Substitutions in a minibinder against an OmpA domain protein

The target is the OmpA domain protein transmembrane region-containing protein of Ferrimonas balearica. Every structure and binding effect here, however plausible, is computed rather than measured.

Target sequence: MRTLFAITLLVFTASTQASWLEGKMMGVHVGQISYDTDGLYDDYRFDDRASSWGLYTAAPVNDWLDLEVHYNYLGGYEIKDSVFHYWKDRFHSLTTTARFHTHLTPQWSIYARAGFGVVLLDQQAIIWEGGSRLDTASGGGDIHLGAGLAWQFHSKLALTLDYQLHSFLMESGYSDYLQTLSGFNAGLRYTF

Starting design: DDEEAKKILKLFIIMAKIYLEAFEKFLEESKDDDDDDEKKKLFKIMLEIFFDMYEIIIILFGGDDDEEIKEAKELYKKFLELAEKR

Co-folded model of the target and the binder:
């Protein structure tokens, strides 16, 4: 809560010094992500939904195209076994996207975005035998897709609702695999 | 908490280096081709919004030690020099 307020206040403060930001956009969003792990965590006590949040900066290219950079925290899975081990996964995503948009009215627009970037998976595993702990970081490519609506309710502010999809091509010690995450975001966009 | 912020900053530094290397390669490959001016403009816009985001992340997640902030500023200066050079 305080972090989201601080982000909003920071964006508002930067807009008062906006000569180098003229025409650019910034946004924040929160949402819920559903995981498709391709069977990796099927048999454990498993919450397939996680909270997500993200930030983006953007600039218009033309009347129907923006270029955007997104940081997304895409939630994490936590698996616990009472006997001997503990797993925790957290995903951090950084993507560049093209956002295609068209106005239905002066205040309402629809959009789609597509892009790619990188993902960092931060894993922790604790094996109770002797207190062994394994911390690993894995990386991969991220394909980022999304589609949604924007309501420009103010000359500089819009509310957004979209559905995002991330496909990660991950490399592991056992095999390469595809991880897909998807879910809804509600967000706020400021135009400088 | 503090370790999470350092990982986020490291991710941004890695991507900054990748984007700057791609821009340098693009500038060298487009040296004799004026048709690449629109692509050069798009690349510059992408780098600008990337470094805007980077500054926000440093403000939000930067620690008391400003070593990551110092590295971020050096990467941005390199971007500006490359953009002016070409």
């Amino acid at each position: 809560m305080r972090t989201l307020f601080a982000i909003t206040l920071l964006v508002f403060t930067a807009s008062t010094q906006a000569s180098w930001l003229e025409g650019k956009m910034m946004g924040v969003h929160v949402g819920q992500i559903s995981y498709d792990t391709d069977g990796l965590y099927d048999d454990y006590r498993f919450d397939d939904r996680a909270s997500s949040w993200g930030l983006y900066t953007a600039a218009p290219v033309n009347d129907w195209l923006d270029l955007e950079v997104h940081y997304n925290y895409l939630g994490g899975y936590e698996i616990k076994d009472s006997v001997f081990h503990y797993w925790k996964d957290r995903f951090h995503s950084l993507t560049t996207t093209a956002r295609f948009h068209t106005h239905l009215t002066p205040q309402w627009s629809i959009y789609a975005r597509a892009g790619f970037g990188v993902v960092l998976l931060d894993q922790q595993a604790i094996i109770w035998e002797g207190g062994s702990r394994l911390d690993t970081a894995s990386g991969g490519g991220d394909i980022h897709l999304g589609a949604g609506l924007a309501w420009q309710f103010h000359s500089k502010l819009a509310l957004t609702l979209d559905y995002q999809l991330h496909s990660f091509l991950m490399e592991s010690g056992y095999s390469d695999y595809l991880q897909t995450l998807s879910g809804f975001n509600a967000g706020l966009r400021y135009t400088f | 908490d503090d370790e999470e912020a350092k990982k986020i900053l490291k991710l941004f530094i890695i991507m900054a280096k990748i984007y700057l290397e791609a821009f340098e390669k693009f500038l060298e490959e487009s040296k004799d081709d004026d048709d690449d001016d629109e692509k050069k403009k798009l690349f510059k816009i992408m780098l600008e919004i990337f470094f805007d985001m980077y500054e926000i992340i440093i403000i939000l997640f930067g620690g008391d030690d400003d070593e990551e902030i110092k590295e971020a500023k050096e990467l941005y200066k390199k971007f500006l020099e490359l953009a002016e050079k070409r």

The 86-residue binder lays two helices across the target's strands. On helix 1, L11, F12 and M15 gather around target L94, Y19 hydrogen-bonds to target T96, and K7 forms a salt bridge with target D122. On helix 2, I49, F50 and M53 cover a largely nonpolar patch around target T57 and V69, while E48 and D52 pair with target K24. Each candidate is compared with the baseline, the best design so far, and all substitutions are in the binder.

1. Problem: Suppose F50I is swapped in. Is that a predicted upgrade for binding? Solution: Yes, an upgrade. F50 rests against target V69 and L94, whereas isoleucine only grazes V69. Binder F12 loses its hold on target Y71 and L94, but M15 trades target V118 for T95 and T96, and Y19 leans on T96. The smaller side chain may let helix 1 settle differently. F50I enters the baseline.

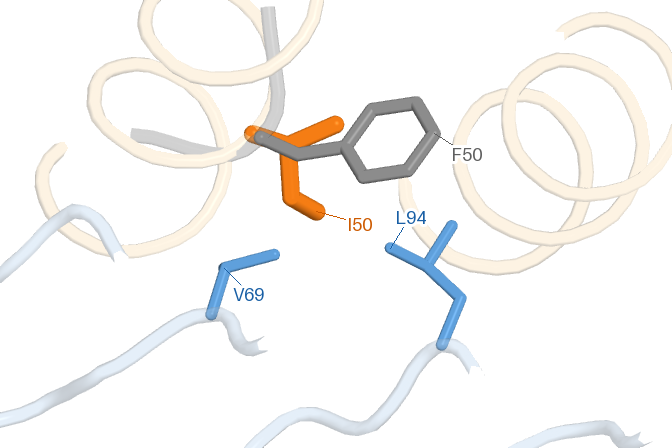
F50I beside target V69 and L94, with the old side chain gray, the new one orange and target residues blue. Dashes in these pictures mark polar contacts in a single prediction; only those that persist from model to model count as bonds in the text.

2. Problem: Rate L42F+E48A+I49N as positive, negative or null for predicted affinity. Solution: Null, most likely. On helix 2, F42 shifts from target V61 to L67, and A48 exchanges the K24 salt bridge for contact with target L21. N49 covers less surface than isoleucine but hydrogen-bonds to the backbone of target L67. Gains and losses may cancel, and the baseline stands.

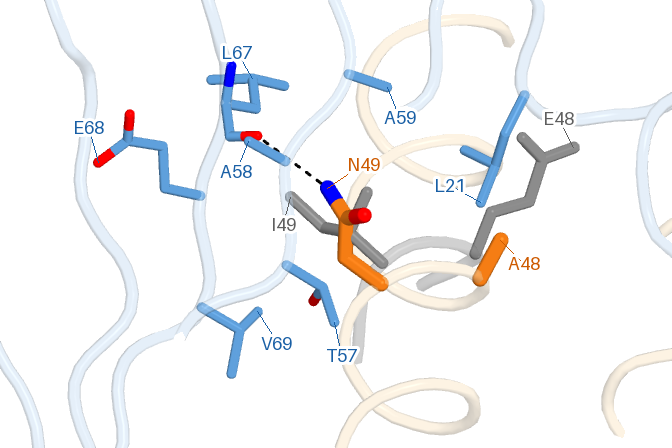
I49N and E48A with target L21, T57 to A59 and L67 to V69.

3. Problem: Categorise the expected effect of I49P: affinity-enhancing, affinity-reducing or affinity-neutral. Solution: Strongly affinity-reducing. I49 makes a backbone hydrogen bond to target T57 and nestles among T57 to A59 and L67 to V69. The candidate cannot be placed reliably. Proline lacks an amide hydrogen and probably distorts helix 2 at this central contact.

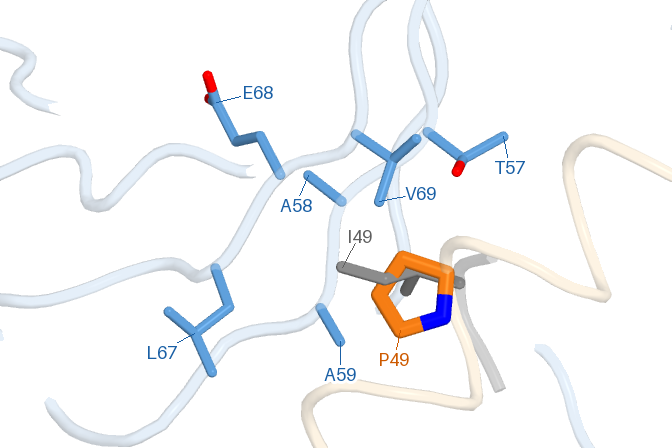
I49P with target T57 to A59 and L67 to V69.

4. Problem: Determine whether modelled binding rises after M15S+E48D+M53R. Solution: No, it falls steeply, and no dependable pose emerges. In the baseline, M15 covers target L94 to T96, E48 pairs with K24, and M53 spans L55 to T57 and V69 to H70 and Y71. Shortening two side chains and putting a charge on a greasy patch could each hurt, so no single substitution can be blamed.

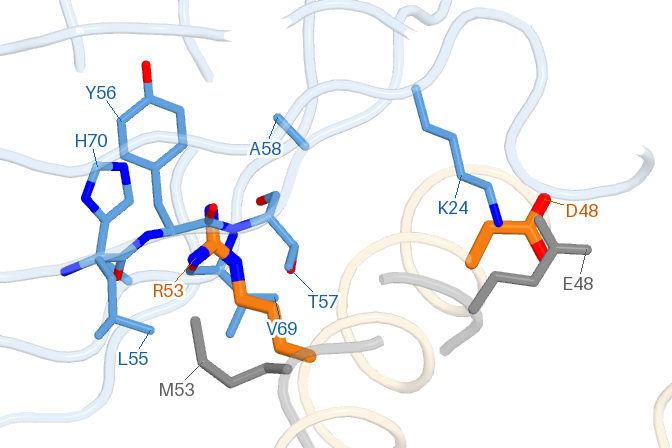
M53R and E48D, with the candidate laid onto the earlier design's pose, near target K24, L55 to A58, V69 and H70.

5. Problem: Identify the predicted impact of K41H+D52Y+M53F on binding strength. Solution: It decreases sharply, leaving the binder's position uncertain. K41 only brushes target V61, but D52 supplies a salt bridge to K24 and M53 sits centrally. Adjacent aromatic rings may crowd the strands, though the three changes are not separated.

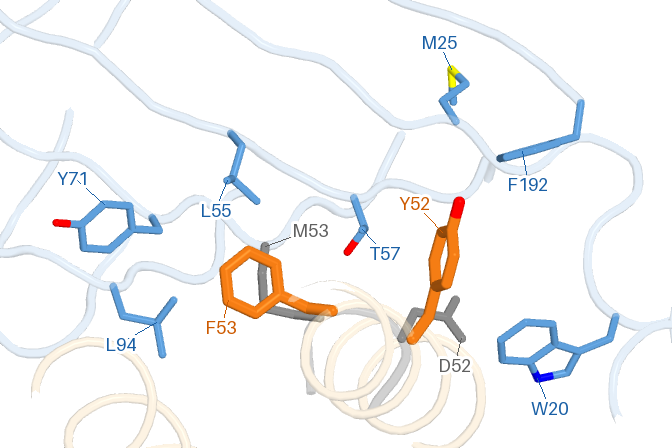
M53F and D52Y with target residues including W20, L55, T57, Y71 and L94.

6. Problem: Compared with the baseline, does the K7M version have improved computed binding? Solution: No, it is on a par. Methionine gives up the salt bridge to target D122, still lies against L120 and D122, and adds H92. Binder L11 also reaches target S93 and V119. Extra packing may offset the lost charge pair. K7 stays.

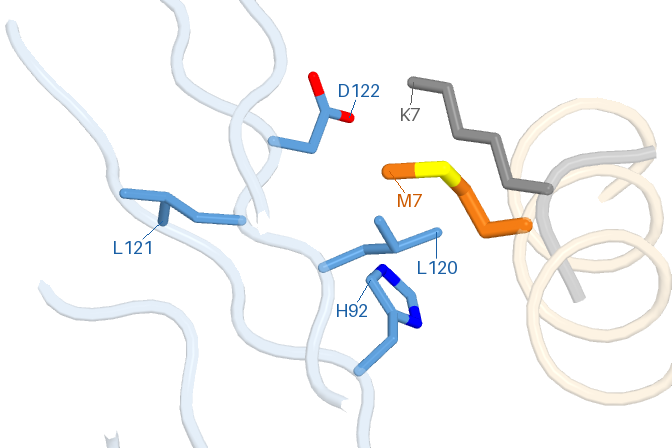
K7M with target H92 and L120 to D122.

7. Problem: Suppose M15A+E48R+D52V is swapped in. Is that a predicted upgrade? Solution: No, a large downgrade, with no trustworthy placement. Both acidic partners of target K24 disappear, arginine brings a like charge near it, and alanine shortens the side chain covering target L94 to T96. Any of these could contribute.

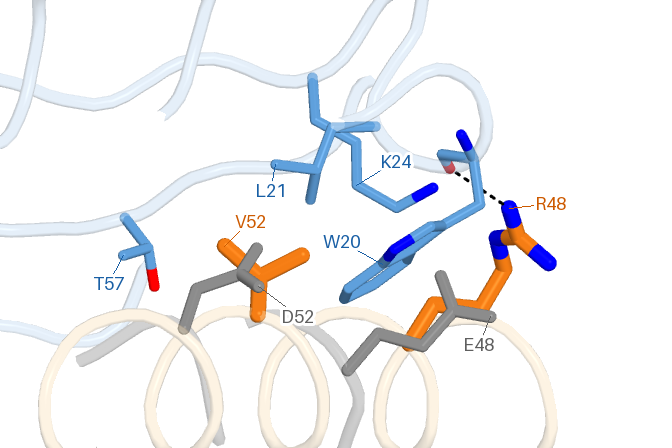
D52V and E48R with target W20, L21, K24 and T57.

8. Problem: Rate M15A alone as positive, negative or null for predicted affinity. Solution: Negative, most likely. Methionine reaches across target L94, T95 and T96, while alanine scarcely meets L94. Binder M53 also loses target Y71. This isolates position 15 and suggests that its nonpolar length matters. The drop is milder than in candidate 7, so E48R, D52V or both probably add harm there.

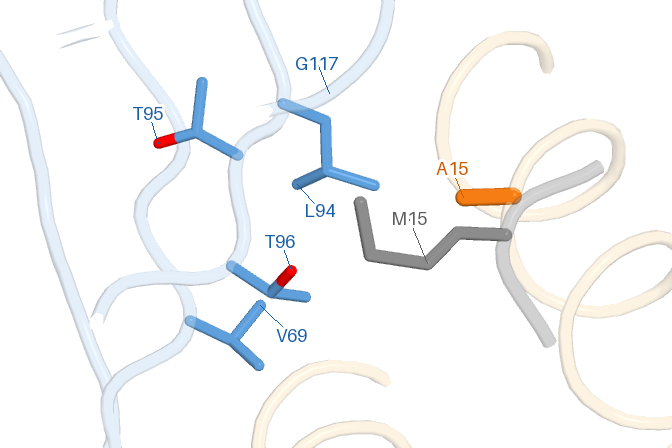
M15A with target V69, L94 to T96 and G117.

9. Problem: Categorise L42F+E48A+L60I as expected to enhance, reduce or leave affinity unchanged. Solution: Affinity-reducing. As in candidate 2, F42 moves to target L67 and A48 trades K24 for L21. I60 sits more firmly against target L55 than leucine does, but binder M15 loses target T96. Either L60I is costly or I49N compensates in candidate 2; the contacts do not settle which.

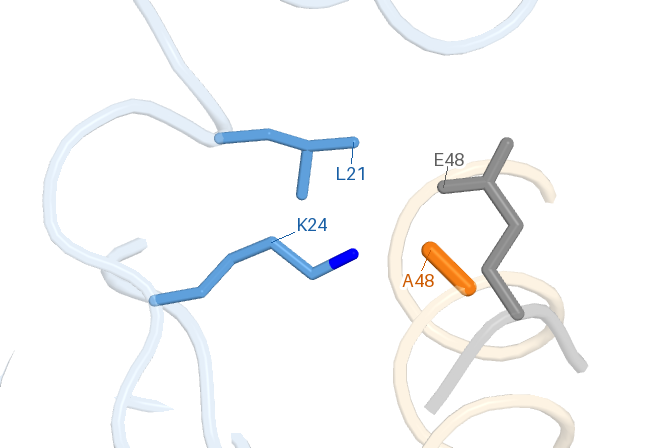
E48A with target L21 and K24, the old binder laid onto the new pose.

10. Problem: Determine whether modelled binding rises after I14M+M53S+F61Y. Solution: No, it falls a long way, and the pose is unresolved. I14 and F61 make only glancing contact with target V118 and W53, respectively. Replacing the broadly engaged M53 with small, polar serine is the likeliest cause, but it is not tested alone.

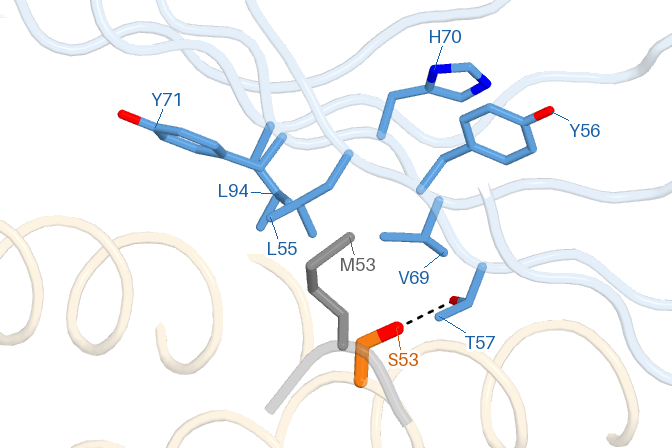
M53S with target L55 to T57, V69 to Y71 and L94.

11. Problem: Identify the predicted impact of I49L on binding strength. Solution: It increases. Leucine keeps the backbone hydrogen bond to target T57 and the same neighbours, T57 to A59 and L67 to V69. Elsewhere, binder I56 gains target L10 and M53 loses target T57. These contacts hardly explain the gain, though leucine's greater preference for helices may help. I49L joins F50I in the baseline.

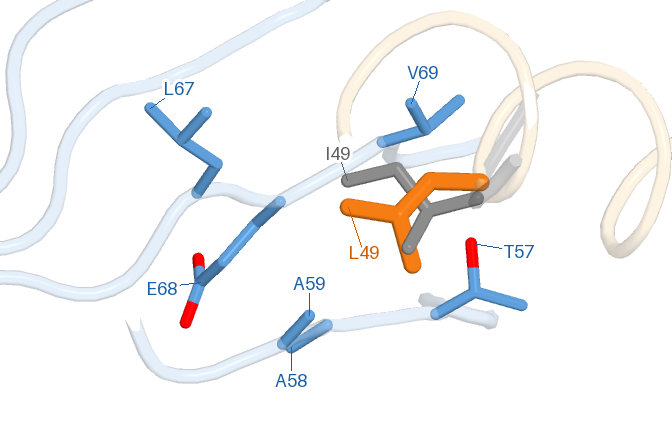
I49L with target T57 to A59 and L67 to V69.

12. Problem: Compared with the baseline, does the M53L version have improved computed binding? Solution: No, it declines. Leucine keeps target L55, Y56, V69 and H70 and gains T57, but no longer reaches Y71. Binder L11 also loses target L120. The shorter, branched side chain may fit less well in this setting.

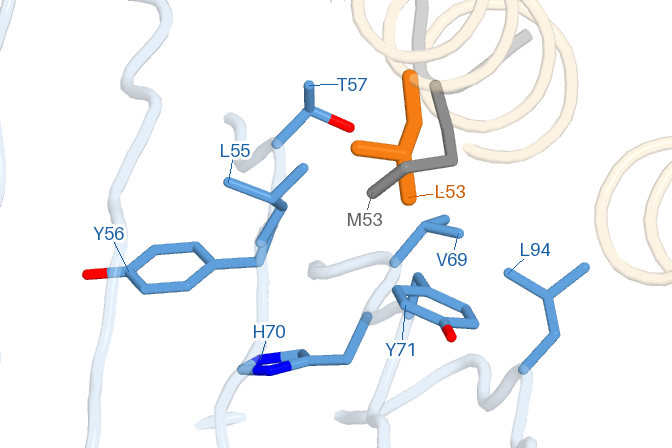
M53L with target L55 to T57, V69 to Y71 and L94.

13. Problem: Suppose I50H is swapped in. Is that a predicted upgrade? Solution: No, a large downgrade. Isoleucine only skims target V69 and T96, while histidine presses on V69 and hydrogen-bonds to T96. However, binder M15 loses target T95 and T96, and M46 loses target L67. The polar ring seems to displace useful packing and may be costly to bury.

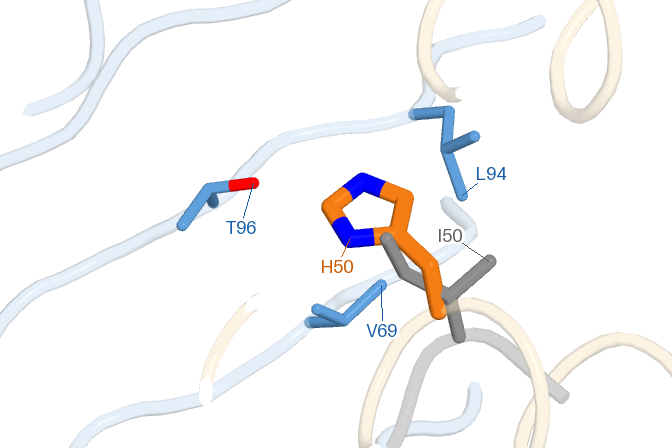
I50H with target V69, L94 and T96.

14. Problem: Rate K7H+Y19A+I56A as positive, negative or null for predicted affinity. Solution: Strongly negative, most likely. H7 loses the salt bridge to target D122, A19 loses the hydrogen bond and packing at T96, and A56 gives up L10 and M26, keeping only a trace of L55. Because K7M is tolerated, the alanines are plausible culprits, but none of the three is isolated.

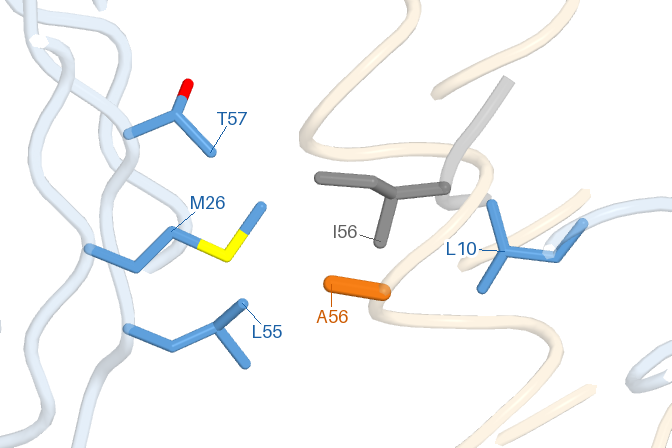
I56A with target L10, M26, L55 and T57.

15. Problem: Categorise the expected effect of K40V+M53L+I59A: affinity-enhancing, affinity-reducing or affinity-neutral. Solution: Affinity-enhancing. Position 40 has no lasting target contact before or after, and A59 lets go of target L10. L53 now gains target T57 while keeping Y71, and binder F12 regains target L94. Since M53L alone does worse, K40V, I59A or both appear to tip the balance, perhaps by adjusting how the helices sit. All three are kept.

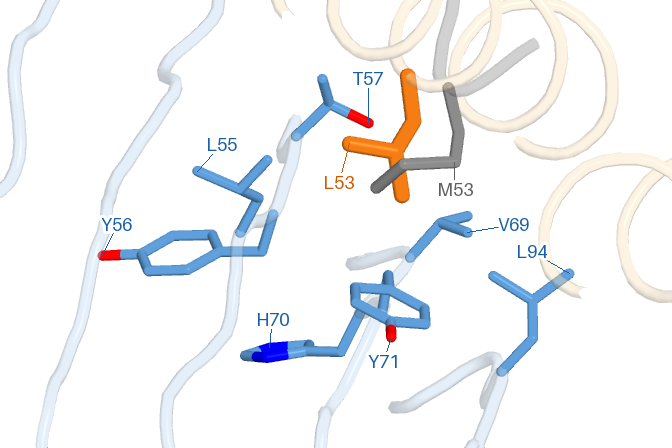
M53L in candidate 15, with target L55 to T57, V69 to Y71 and L94.

The best design overall carries K40V+I49L+F50I+M53L+I59A. It has a confidently modelled interface and is predicted to bind far better than the start.

Final design: DDEEAKKILKLFIIMAKIYLEAFEKFLEESKDDDDDDEKVKLFKIMLELIFDLYEIIIALFGGDDDEEIKEAKELYKKFLELAEKR

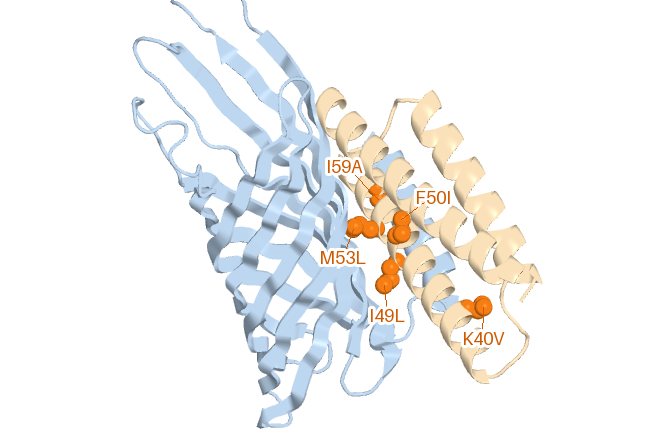
The whole final complex, target pale blue and binder pale orange, with side chains that differ from the start as orange spheres.

For this target, the predictions favor aliphatic side chains across the strands. Binder position 49 does best with leucine between target T57 and V69, position 50 with isoleucine rather than an aromatic or polar ring, and position 15 with methionine over target L94 and T96. Position 53 suits methionine, or leucine when accompanied by K40V+I59A. L11, Y19 and I56 complete the surface. At the edge, the best design retains E48 and D52 beside target K24, while position 7 accepts lysine or methionine.

The predictions argue against proline at 49, histidine at 50 and alanine at 15. They also disfavor charged, small polar or aromatic residues at 53, removing both acids near K24, and trimming Y19 and I56, although that evidence comes only from combined substitutions.